# Editing an antibody against a bacterial muconolactone isomerase domain protein

The target is a bacterial protein containing a muconolactone isomerase domain.

Target sequence: MILLGISKYPMQSAKEVAKRVMEIPRLPDNIKGKGNYAYTTKEGSVGLVIYEFDSSKADEAIEQINGAYWRFYDVPGLSYELIHCSKARDAAKRFLELS

The binder is an antibody Fv, with its heavy chain (HC) and light chain (LC) each numbered sequentially.

Starting design: VH: QVQLVQSGAEVKKPGSSVKVSCKASGGTSEPYAISWVRQAPGQGLEWMGWIIVISGKANYAQKFQGRVIITADESSNTAYMELNSLKSEDTAVYYCAKLTPVGDDDDPLARLYALGIWGQGTMVTVSS VL: DIVLTQTPLSLPVSLGDQASISCRSSQSLQDSDNGAVLHWYLQKPGQSPKLLIYKVSNRASGVPDRFSGSGSGTDFTLKISRVEAEDLGVYFCSQETRTREYTFGAGTKLELK

Predicted starting complex, target first:
Amino acid sequence: MILLGISKYPMQSAKEVAKRVMEIPRLPDNIKGKGNYAYTTKEGSVGLVIYEFDSSKADEAIEQINGAYWRFYDVPGLSYELIHCSKARDAAKRFLELS
Amino acid sequence: QVQLVQSGAEVKKPGSSVKVSCKASGGTSEPYAISWVRQAPGQGLEWMGWIIVISGKANYAQKFQGRVIITADESSNTAYMELNSLKSEDTAVYYCAKLTPVGDDDDPLARLYALGIWGQGTMVTVSS
Amino acid sequence: DIVLTQTPLSLPVSLGDQASISCRSSQSLQDSDNGAVLHWYLQKPGQSPKLLIYKVSNRASGVPDRFSGSGSGTDFTLKISRVEAEDLGVYFCSQETRTREYTFGAGTKLELK
């Protein structure tokens, strides 16, 4: 099962983000990072992390990831989204079965 | 390059307290953490705790909880370790060390930190 | 709590010997993103400890290739292919928890016979 973590924050908040990163424990072993990407916009920084975990433990994994992101909730101008994703092949299979 | 310079050797009596300083120099524009590690004569290394200098948030080893106070002054890039109610068993060299990122993973939720930069050590002798 | 047990505690060698130092953990040190989280430090006589190897097998900057690390799970080994005088000192294995708490092995003193 794949969860996409998207975080956005203005550059004025970069120091506070870096500080909180050091305070946050590493995610537990049932969650695997599959990629980490960043880019800059006129509004600030955008971070993208892909998480993979066993679907039989999805509720636990999603709660742990969301708990880590929630540690940033009051950083000025920061927002985040956690999006459930499927591999494109699996999404296409579901579409063909419904149509 | 970051360097850590500690305060000088101290001789203390039982029941007193000691406060060791650790000043970071050489480019500390990013947030960083300082760990404290002690070594009794002829003994191994014992982790005491760390502090994130910019926030003042500290984490303590269970053994030292309640006896050690780790503080920082961001404006001077200096961390402090205070050990209270000294006993002869507290005679040791006290090191500060900067946590440094290791490995290639840029995911903040998977990042590792090793003790990559060490101060010169501060000998604290507790004798009557 | 994680306990690291090093063997031997003292390792007498002649210059040019191979040396092998073991570190055993009370719990698995495997991490899903990092492999095993085990580091090695060298403390030369009269000096502060220095990071030698991180994440089992990665040499820190300036560390000669005669040093190699291996292992997984609970069992780890540091090897020196040809001991030189500058290698003498005490070797510590160390681990880092998910909450960034550190523990050390008791150390292995590499010394001349």
């Amino acid at each position: 099962m794949i969860l996409l973590g998207i975080s956005k924050y203005p550059m004025q908040s970069a120091k506070e983000v870096a500080k909180r990163v050091m305070e946050i424990p590493r995610l537990p072993d049932n969650i695997k990072g599959k990629g980490n990407y960043a880019y800059t916009t006129k509004e600030g920084s955008v971070g993208l992390v892909i998480y993979e975990f066993d679907s039989s433990k999805a509720d636990e994994a999603i709660e742990q990831i969301n708990g880590a992101y929630w540690r940033f909730y009051d950083v000025p101008g920061l927002s985040y989204e956690l999006i459930h994703c499927s591999k494109a092949r699996d999404a296409a299979k579901r579409f063909l079965e419904l149509s | 390059q970051v360097q850590l310079v500690q305060s000088g050797a101290e001789v203390k009596k039982p029941g007193s307290s000691v406060k060791v300083s650790c000043k970071a120099s050489g480019g500390t524009s990013e947030p960083y953490a300082i760990s404290w590690v002690r070594q009794a004569p002829g003994q191994g290394l014992e982790w005491m705790g760390w502090i994130i200098v910019i926030s003042g948030k500290a984490n303590y080893a269970q053994k030292f909880q309640g006896r050690v106070i780790i503080t920082a002054d961001e404006s001077s890039n200096t961390a402090y370790m205070e050990l209270n109610s000294l006993k002869s068993e507290d005679t040791a060299v006290y090191y500060c060390a900067k946590l440094t990122p290791v490995g290639d993973d840029d995911d903040p939720l998977a990042r590792l930190y090793a003790l990559g930069i060490w101060g010169q050590g501060t000998m604290v002798t507790v004798s009557s | 709590d994680i306990v690291l047990t090093q063997t031997p505690l003292s390792l007498p060698v002649s210059l040019g010997d191979q040396a092998s130092i073991s570190c055993r953990s009370s719990q698995s040190l495997q991490d899903s993103d990092n492999g095993a989280v085990l580091h090695w430090y060298l403390q030369k006589p009269g000096q502060s400890p220095k990071l030698l190897i991180y994440k089992v097998s990665n040499r820190a900057s300036g560390v000669p290739d005669r040093f190699s690390g291996s292992g997984s799970g609970t069992d780890f080994t540091l090897k020196i292919s040809r001991v030189e005088a500058e290698d003498l000192g005490v070797y510590f294995c160390s681990q880092e928890t998910r909450t960034r708490e550190y523990t050390f092995g008791a150390g292995t003193k590499l010394e001349l016979k």

The site on the target runs from a helix bearing Lys15, Lys19, Met22 and Glu23, through a loop containing Arg26 and Leu27, to neighbouring strands and another helix. All structures and binding outcomes here come from computation, not measurement.

## Design 1

Problem: Can you tell me whether HC serine 29 to threonine improves affinity?

Solution: No, predicted affinity is steady. The serine only grazes target Lys15, and threonine finds no lasting contact, so this position seems peripheral. We keep serine.

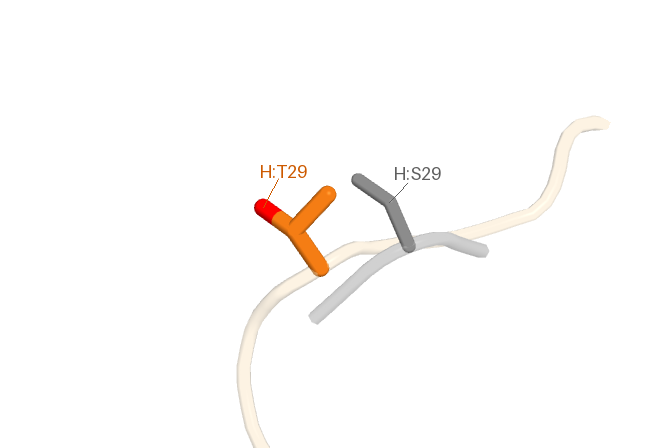
HC serine 29 to threonine, old side chain gray and new orange, with no target residue (otherwise blue) near enough to draw. Only one of the repeated predictions is pictured each time, with dashes for its possible hydrogen bonds; the discussion ignores those that don't recur across predictions.

## Design 2

Problem: How would LC arginine 100 to phenylalanine change engagement with the target?

Solution: It weakens modelled engagement. Arginine hydrogen-bonds to the target backbone at Met22 and Ile24, which a phenyl ring cannot do. That may explain the loss, though the variant cannot be placed reliably. Arginine stays.

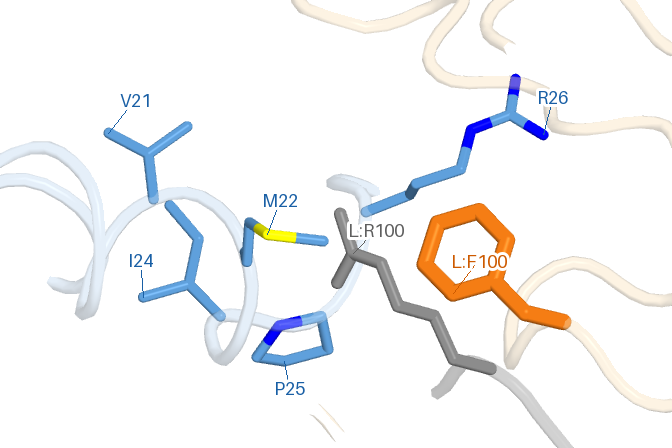
LC arginine 100 to phenylalanine, beside target Met22, Ile24 and Pro25.

## Design 3

Problem: Do LC aspartate 33 to glutamate and LC arginine 100 to glutamate leave binding unchanged?

Solution: No, predicted binding goes down. The aspartate lies against target Lys32 and hydrogen-bonds to the Gly33 backbone. Glutamate at LC 100 cannot replace arginine as a hydrogen-bond donor, but with paired edits and an uncertain pose, we cannot assign blame. Neither is kept.

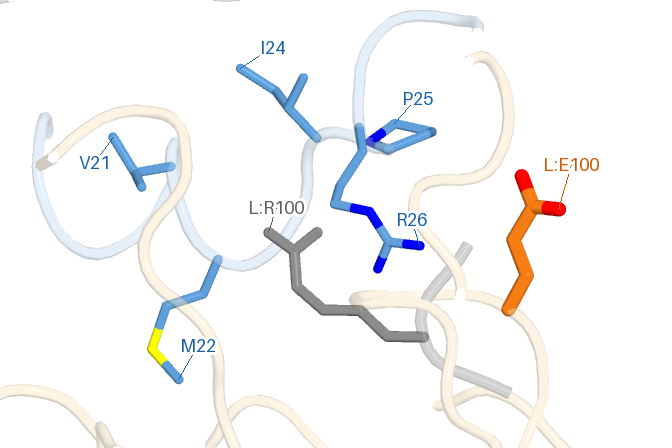
LC arginine 100 to glutamate, overlaid on the earlier pose near target Met22 and Ile24.

## Design 4

Problem: What's the binding verdict on HC leucine 112 to tyrosine with LC arginine 98 to histidine?

Solution: Indifferent: no real change is predicted. Tyrosine rests against target Arg26 as leucine does. Histidine gives up a side-chain hydrogen bond to that residue's backbone and shifts from target Pro28 toward Pro25, but the bond between backbones survives. The essentials seem preserved, and we stay with the starting design.

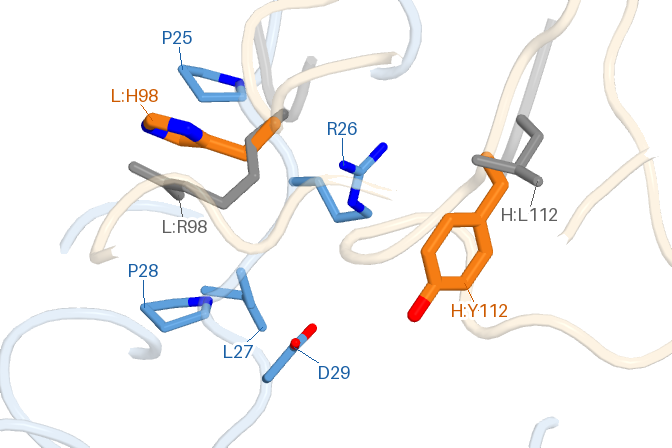
LC arginine 98 to histidine and HC leucine 112 to tyrosine, around target Pro25, Arg26 and Pro28.

## Design 5

Problem: What's the effect of LC asparagine 34 to glycine on binding?

Solution: Positive, by prediction. Asparagine only brushes target Arg26, and glycine only brushes Pro28. Nearby, LC Gly35 gains a backbone hydrogen bond to target Arg26, while LC Asp31 loses both its salt bridge to that arginine and its unfavorable closeness to target Asp29. HC Leu109 also reaches target Phe72. Glycine's flexibility may let the loop settle differently. This becomes the best design so far.

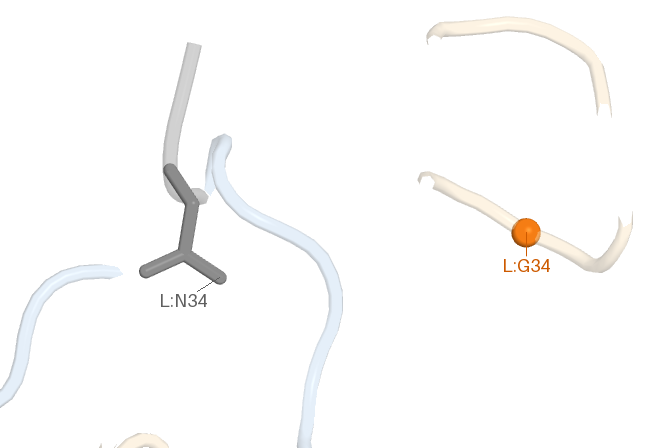
LC asparagine 34 to glycine, with no target residue close enough to show.

## Design 6

Problem: Choose one label for HC aspartate 107 to serine with HC leucine 109 to phenylalanine: beneficial, detrimental, or neutral?

Solution: Beneficial for predicted binding. Phenylalanine keeps leucine's contacts with target Ile24, Leu27, Tyr69 and Phe72, including the backbone bond to Leu27, and adds Val21 and Ala68. Serine makes only glancing contacts, surrendering aspartate's hydrogen bond to target Tyr51. The larger ring plausibly fills this hydrophobic pocket better, although neither edit is tested alone. Both carry forward.

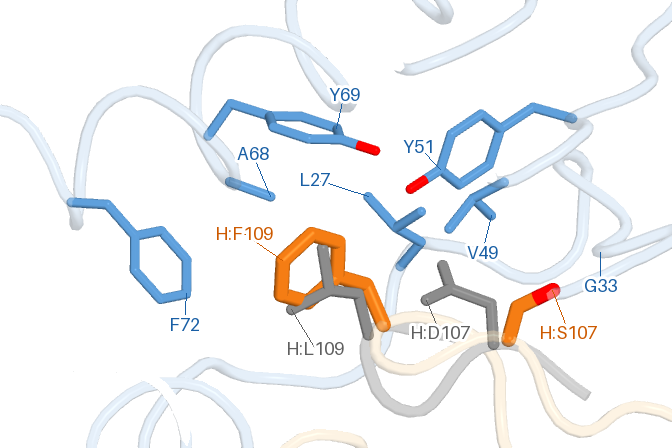
HC leucine 109 to phenylalanine and aspartate 107 to serine, among target Leu27, Tyr51, Tyr69 and Phe72.

## Design 7

Problem: Would you say LC glycine 35 to asparagine improves affinity?

Solution: No, computed affinity holds level. Either residue bonds to target Arg26 through its backbone, so the side chain appears to add little. Some contacts elsewhere disappear without evident cost. Glycine remains.

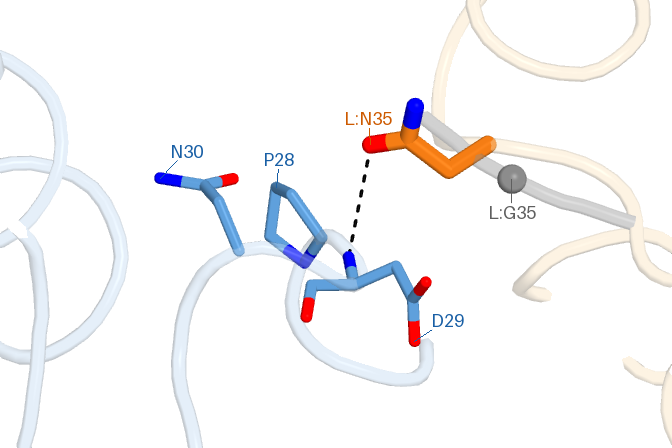
LC glycine 35 to asparagine, near target Pro28, Asp29 and Asn30.

## Design 8

Problem: How would LC aspartate 33 to asparagine alter engagement?

Solution: It leaves predicted engagement unchanged. In the best design so far, this aspartate no longer holds the target steadily, and neither does asparagine. Its charge probably matters little, and we leave it in place.

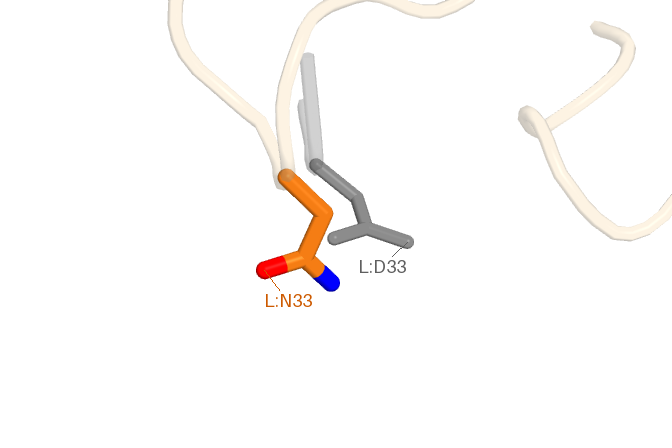
LC aspartate 33 to asparagine, with no target residue within drawing range.

## Design 9

Problem: Does HC leucine 112 to asparagine leave binding unchanged?

Solution: No, modelled binding falls. Both residues touch target Arg26, but a small polar amide is probably a poorer partner for the hydrocarbon stretch of arginine's side chain. HC Asp105 also loses its packing against target Gly33. We retain leucine.

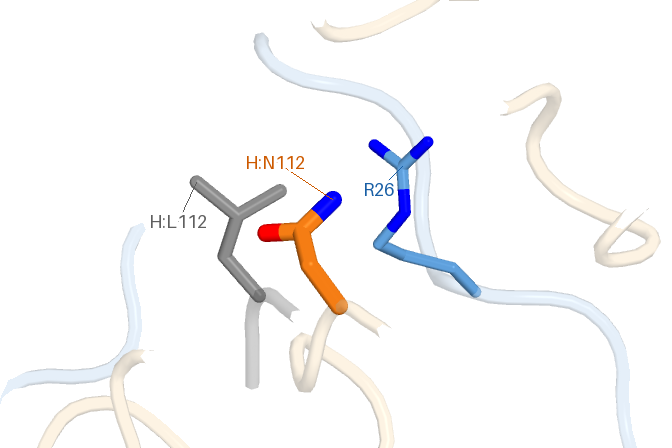
HC leucine 112 to asparagine, against target Arg26.

## Design 10

Problem: What's the verdict on HC leucine 112 to glutamine with LC glycine 35 to asparagine?

Solution: Unfavorable: weaker predicted binding. Glutamine still meets target Arg26, while LC 35 loses its backbone bond to it. Because the LC edit alone is neutral in design 7, suspicion falls on another amide at HC 112, though the edits may interact. Both are dropped.

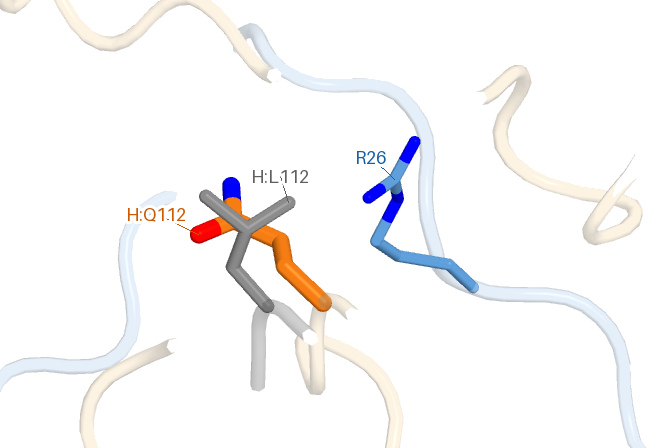
HC leucine 112 to glutamine, beside target Arg26.

## Design 11

Problem: How does HC serine 55 to threonine affect binding?

Solution: Negatively, as computed. Threonine keeps the hydrogen bond to target Glu23 but loses contact with Lys19. Target Lys15 also parts from HC Ile54 and from its salt bridge with HC Glu74. Branching close to the backbone may disturb the loop's fit against this helix. Serine stays.

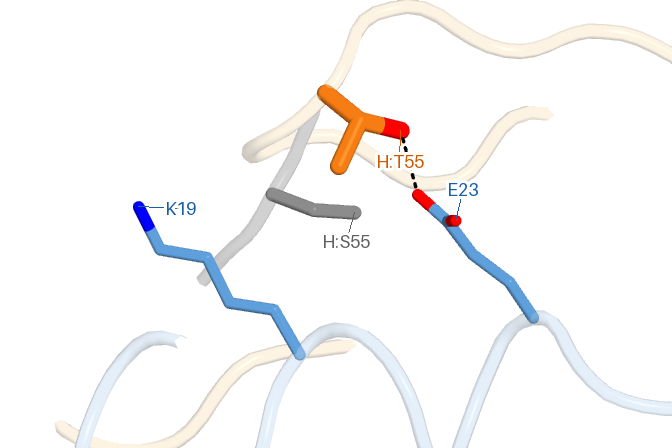
HC serine 55 to threonine, with target Lys19 and Glu23.

## Design 12

Problem: Which label fits HC serine 55 to tyrosine: beneficial, detrimental, or neutral?

Solution: Neutral, by prediction. Tyrosine loses the bond to target Glu23 and only skims Lys19, which HC Ile52 now contacts, perhaps in compensation. Threonine keeps that bond and fares worse, so the bond alone cannot explain this position. The edit is not adopted.

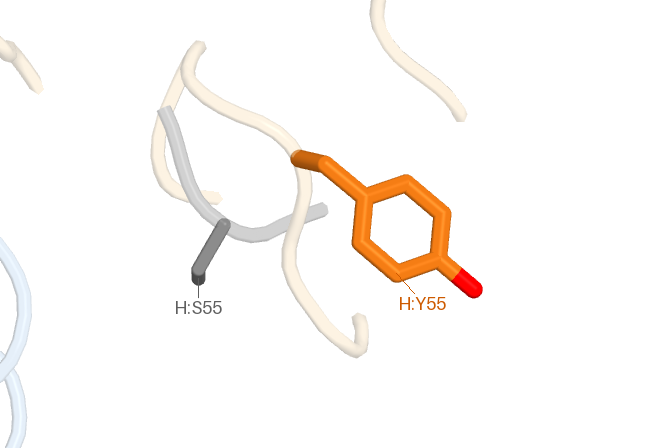
HC serine 55 to tyrosine, with no target residue near enough to appear.

## Design 13

Problem: Could you tell me whether LC threonine 97 to glutamine raises affinity?

Solution: No, expected affinity is about the same. Threonine's backbone hydrogen bond to target Arg26 gives way to a faint contact. The contacts do not explain why this is tolerated. We keep threonine.

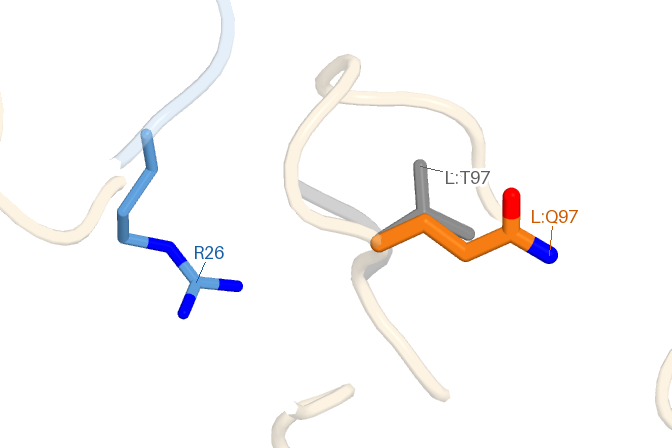
LC threonine 97 to glutamine, near target Arg26.

## Design 14

Problem: How would HC serine 55 to alanine with LC arginine 100 to glycine change engagement?

Solution: They weaken predicted engagement. Alanine still touches target Lys19 but cannot bond to Glu23, and glycine loses arginine's hold on the target's Ile24 backbone. Designs 2 and 12 make the missing arginine the likelier cause, without proving it. Neither edit carries forward.

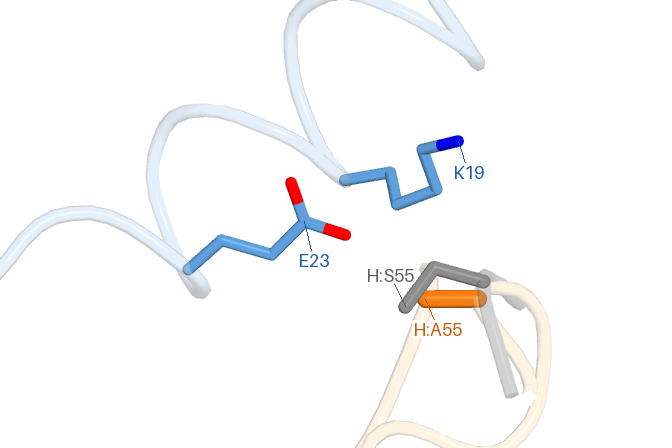
HC serine 55 to alanine, with the old binder overlaid on the new pose by target Lys19 and Glu23.

## Design 15

Problem: Does HC tyrosine 113 to phenylalanine leave binding unchanged?

Solution: Yes, essentially unchanged as modelled. Contact with target Met22 becomes lighter, yet the hydroxyl seems dispensable. With nothing gained, tyrosine remains.

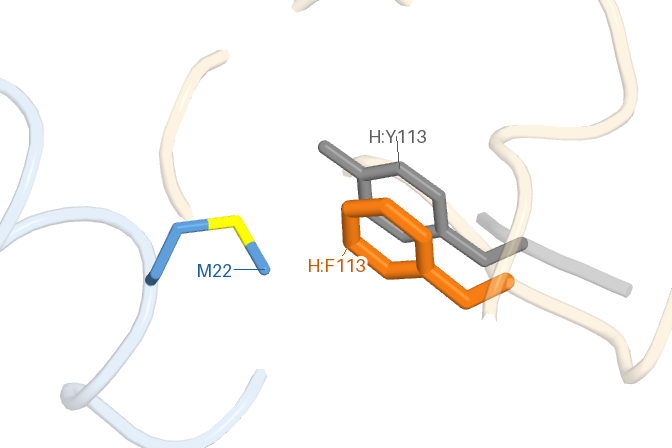
HC tyrosine 113 to phenylalanine, beside target Met22.

## Design 16

Problem: What's the binding verdict on HC aspartate 105 to tryptophan with HC phenylalanine 109 to tyrosine?

Solution: Unfavorable: binding is predicted to weaken. Tryptophan trades a hydrogen bond to the target's Gly33 backbone for packing against Asn36, which loses its bond to HC Asp106. Tyrosine stays in the pocket but no longer reaches target Val21. Either the bulky indole or a hydroxyl in hydrophobic surroundings could be responsible. We discard both.

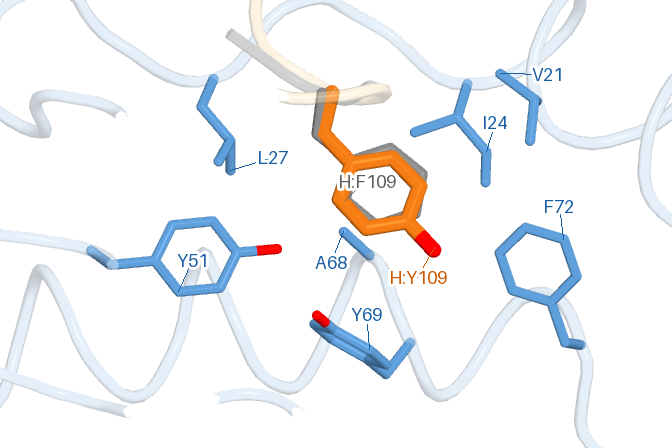
HC phenylalanine 109 to tyrosine, among target Val21, Ile24, Leu27, Tyr69 and Phe72.

## Design 17

Problem: What's the effect of HC aspartate 105 to proline?

Solution: Neutral, in the prediction. Proline lets go of target Gly33 and only grazes Asn36, while HC Asp106 moves against Gly33, possibly making up the difference. Aspartate seems inessential at HC 105, but it stays.

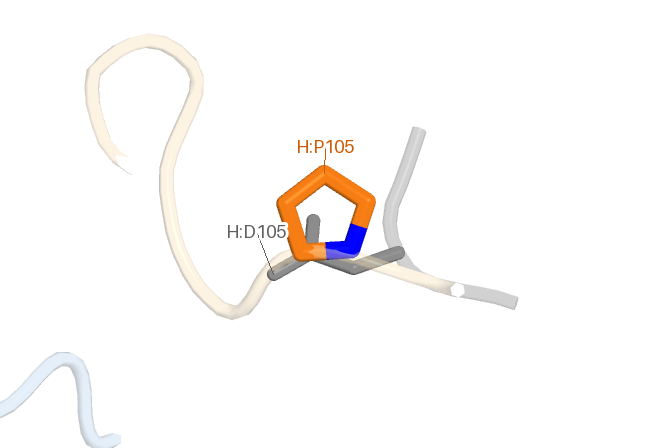
HC aspartate 105 to proline, with no target residue close enough to draw.

## Design 18

Problem: Is HC alanine 110 to histidine beneficial, detrimental, or neutral?

Solution: Beneficial, with a large predicted gain. Alanine scarcely reaches target Arg26, Ile31 and Gly33. Histidine nestles against target Leu27, Ile31 and Tyr51 and hydrogen-bonds to the Ile31 backbone. Its ring probably fills underused space while satisfying a polar backbone group, though neighbouring contacts also shift. We keep it.

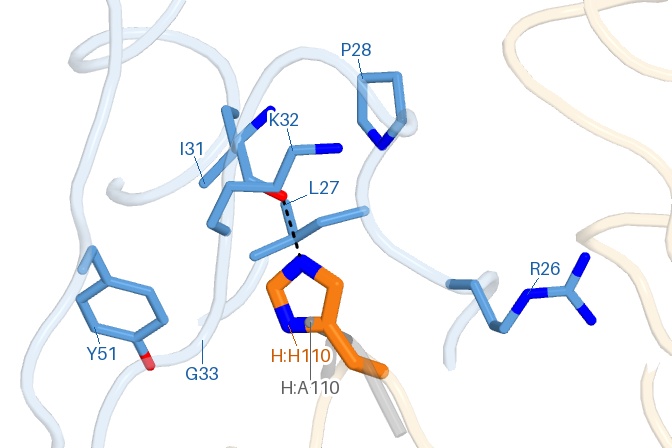
HC alanine 110 to histidine, among target Leu27, Ile31 and Tyr51.

## What this target wants

Design 18 is the best overall, predicted to bind far better than the start. It carries LC asparagine 34 to glycine, HC aspartate 107 to serine, HC leucine 109 to phenylalanine and HC alanine 110 to histidine.

Final design: VH: QVQLVQSGAEVKKPGSSVKVSCKASGGTSEPYAISWVRQAPGQGLEWMGWIIVISGKANYAQKFQGRVIITADESSNTAYMELNSLKSEDTAVYYCAKLTPVGDDDSPFHRLYALGIWGQGTMVTVSS VL: DIVLTQTPLSLPVSLGDQASISCRSSQSLQDSDGGAVLHWYLQKPGQSPKLLIYKVSNRASGVPDRFSGSGSGTDFTLKISRVEAEDLGVYFCSQETRTREYTFGAGTKLELK

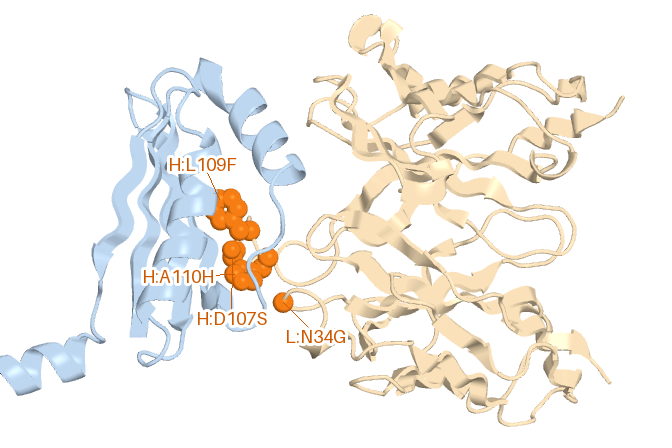
The final complex, target pale blue and binder pale orange, with side chains that differ from the start as orange spheres.

The predictions favor an HC loop that fills the hydrophobic patch around target Leu27. HC Phe109 supplies a nonpolar ring, though its benefit is seen only alongside HC Ser107. The clearest gain comes from HC His110, a ring that both packs and hydrogen-bonds.

Along the target loop, they favor LC Arg100 as a donor to the backbone, and a small, flexible residue at LC 34. Target Arg26 is held by a salt bridge from LC Glu96 and by the backbones of LC Gly35, Thr97 and Arg98, and appears to prefer a hydrophobic or aromatic neighbour at HC 112. Against the target helix, HC Pro31, Ile52, Ile54 and Ser55 provide packing, while HC Glu74 pairs with target Lys15.

The predictions discourage replacing LC Arg100, putting an amide at HC 112 or threonine at HC 55, and combining tryptophan at HC 105 with tyrosine at HC 109.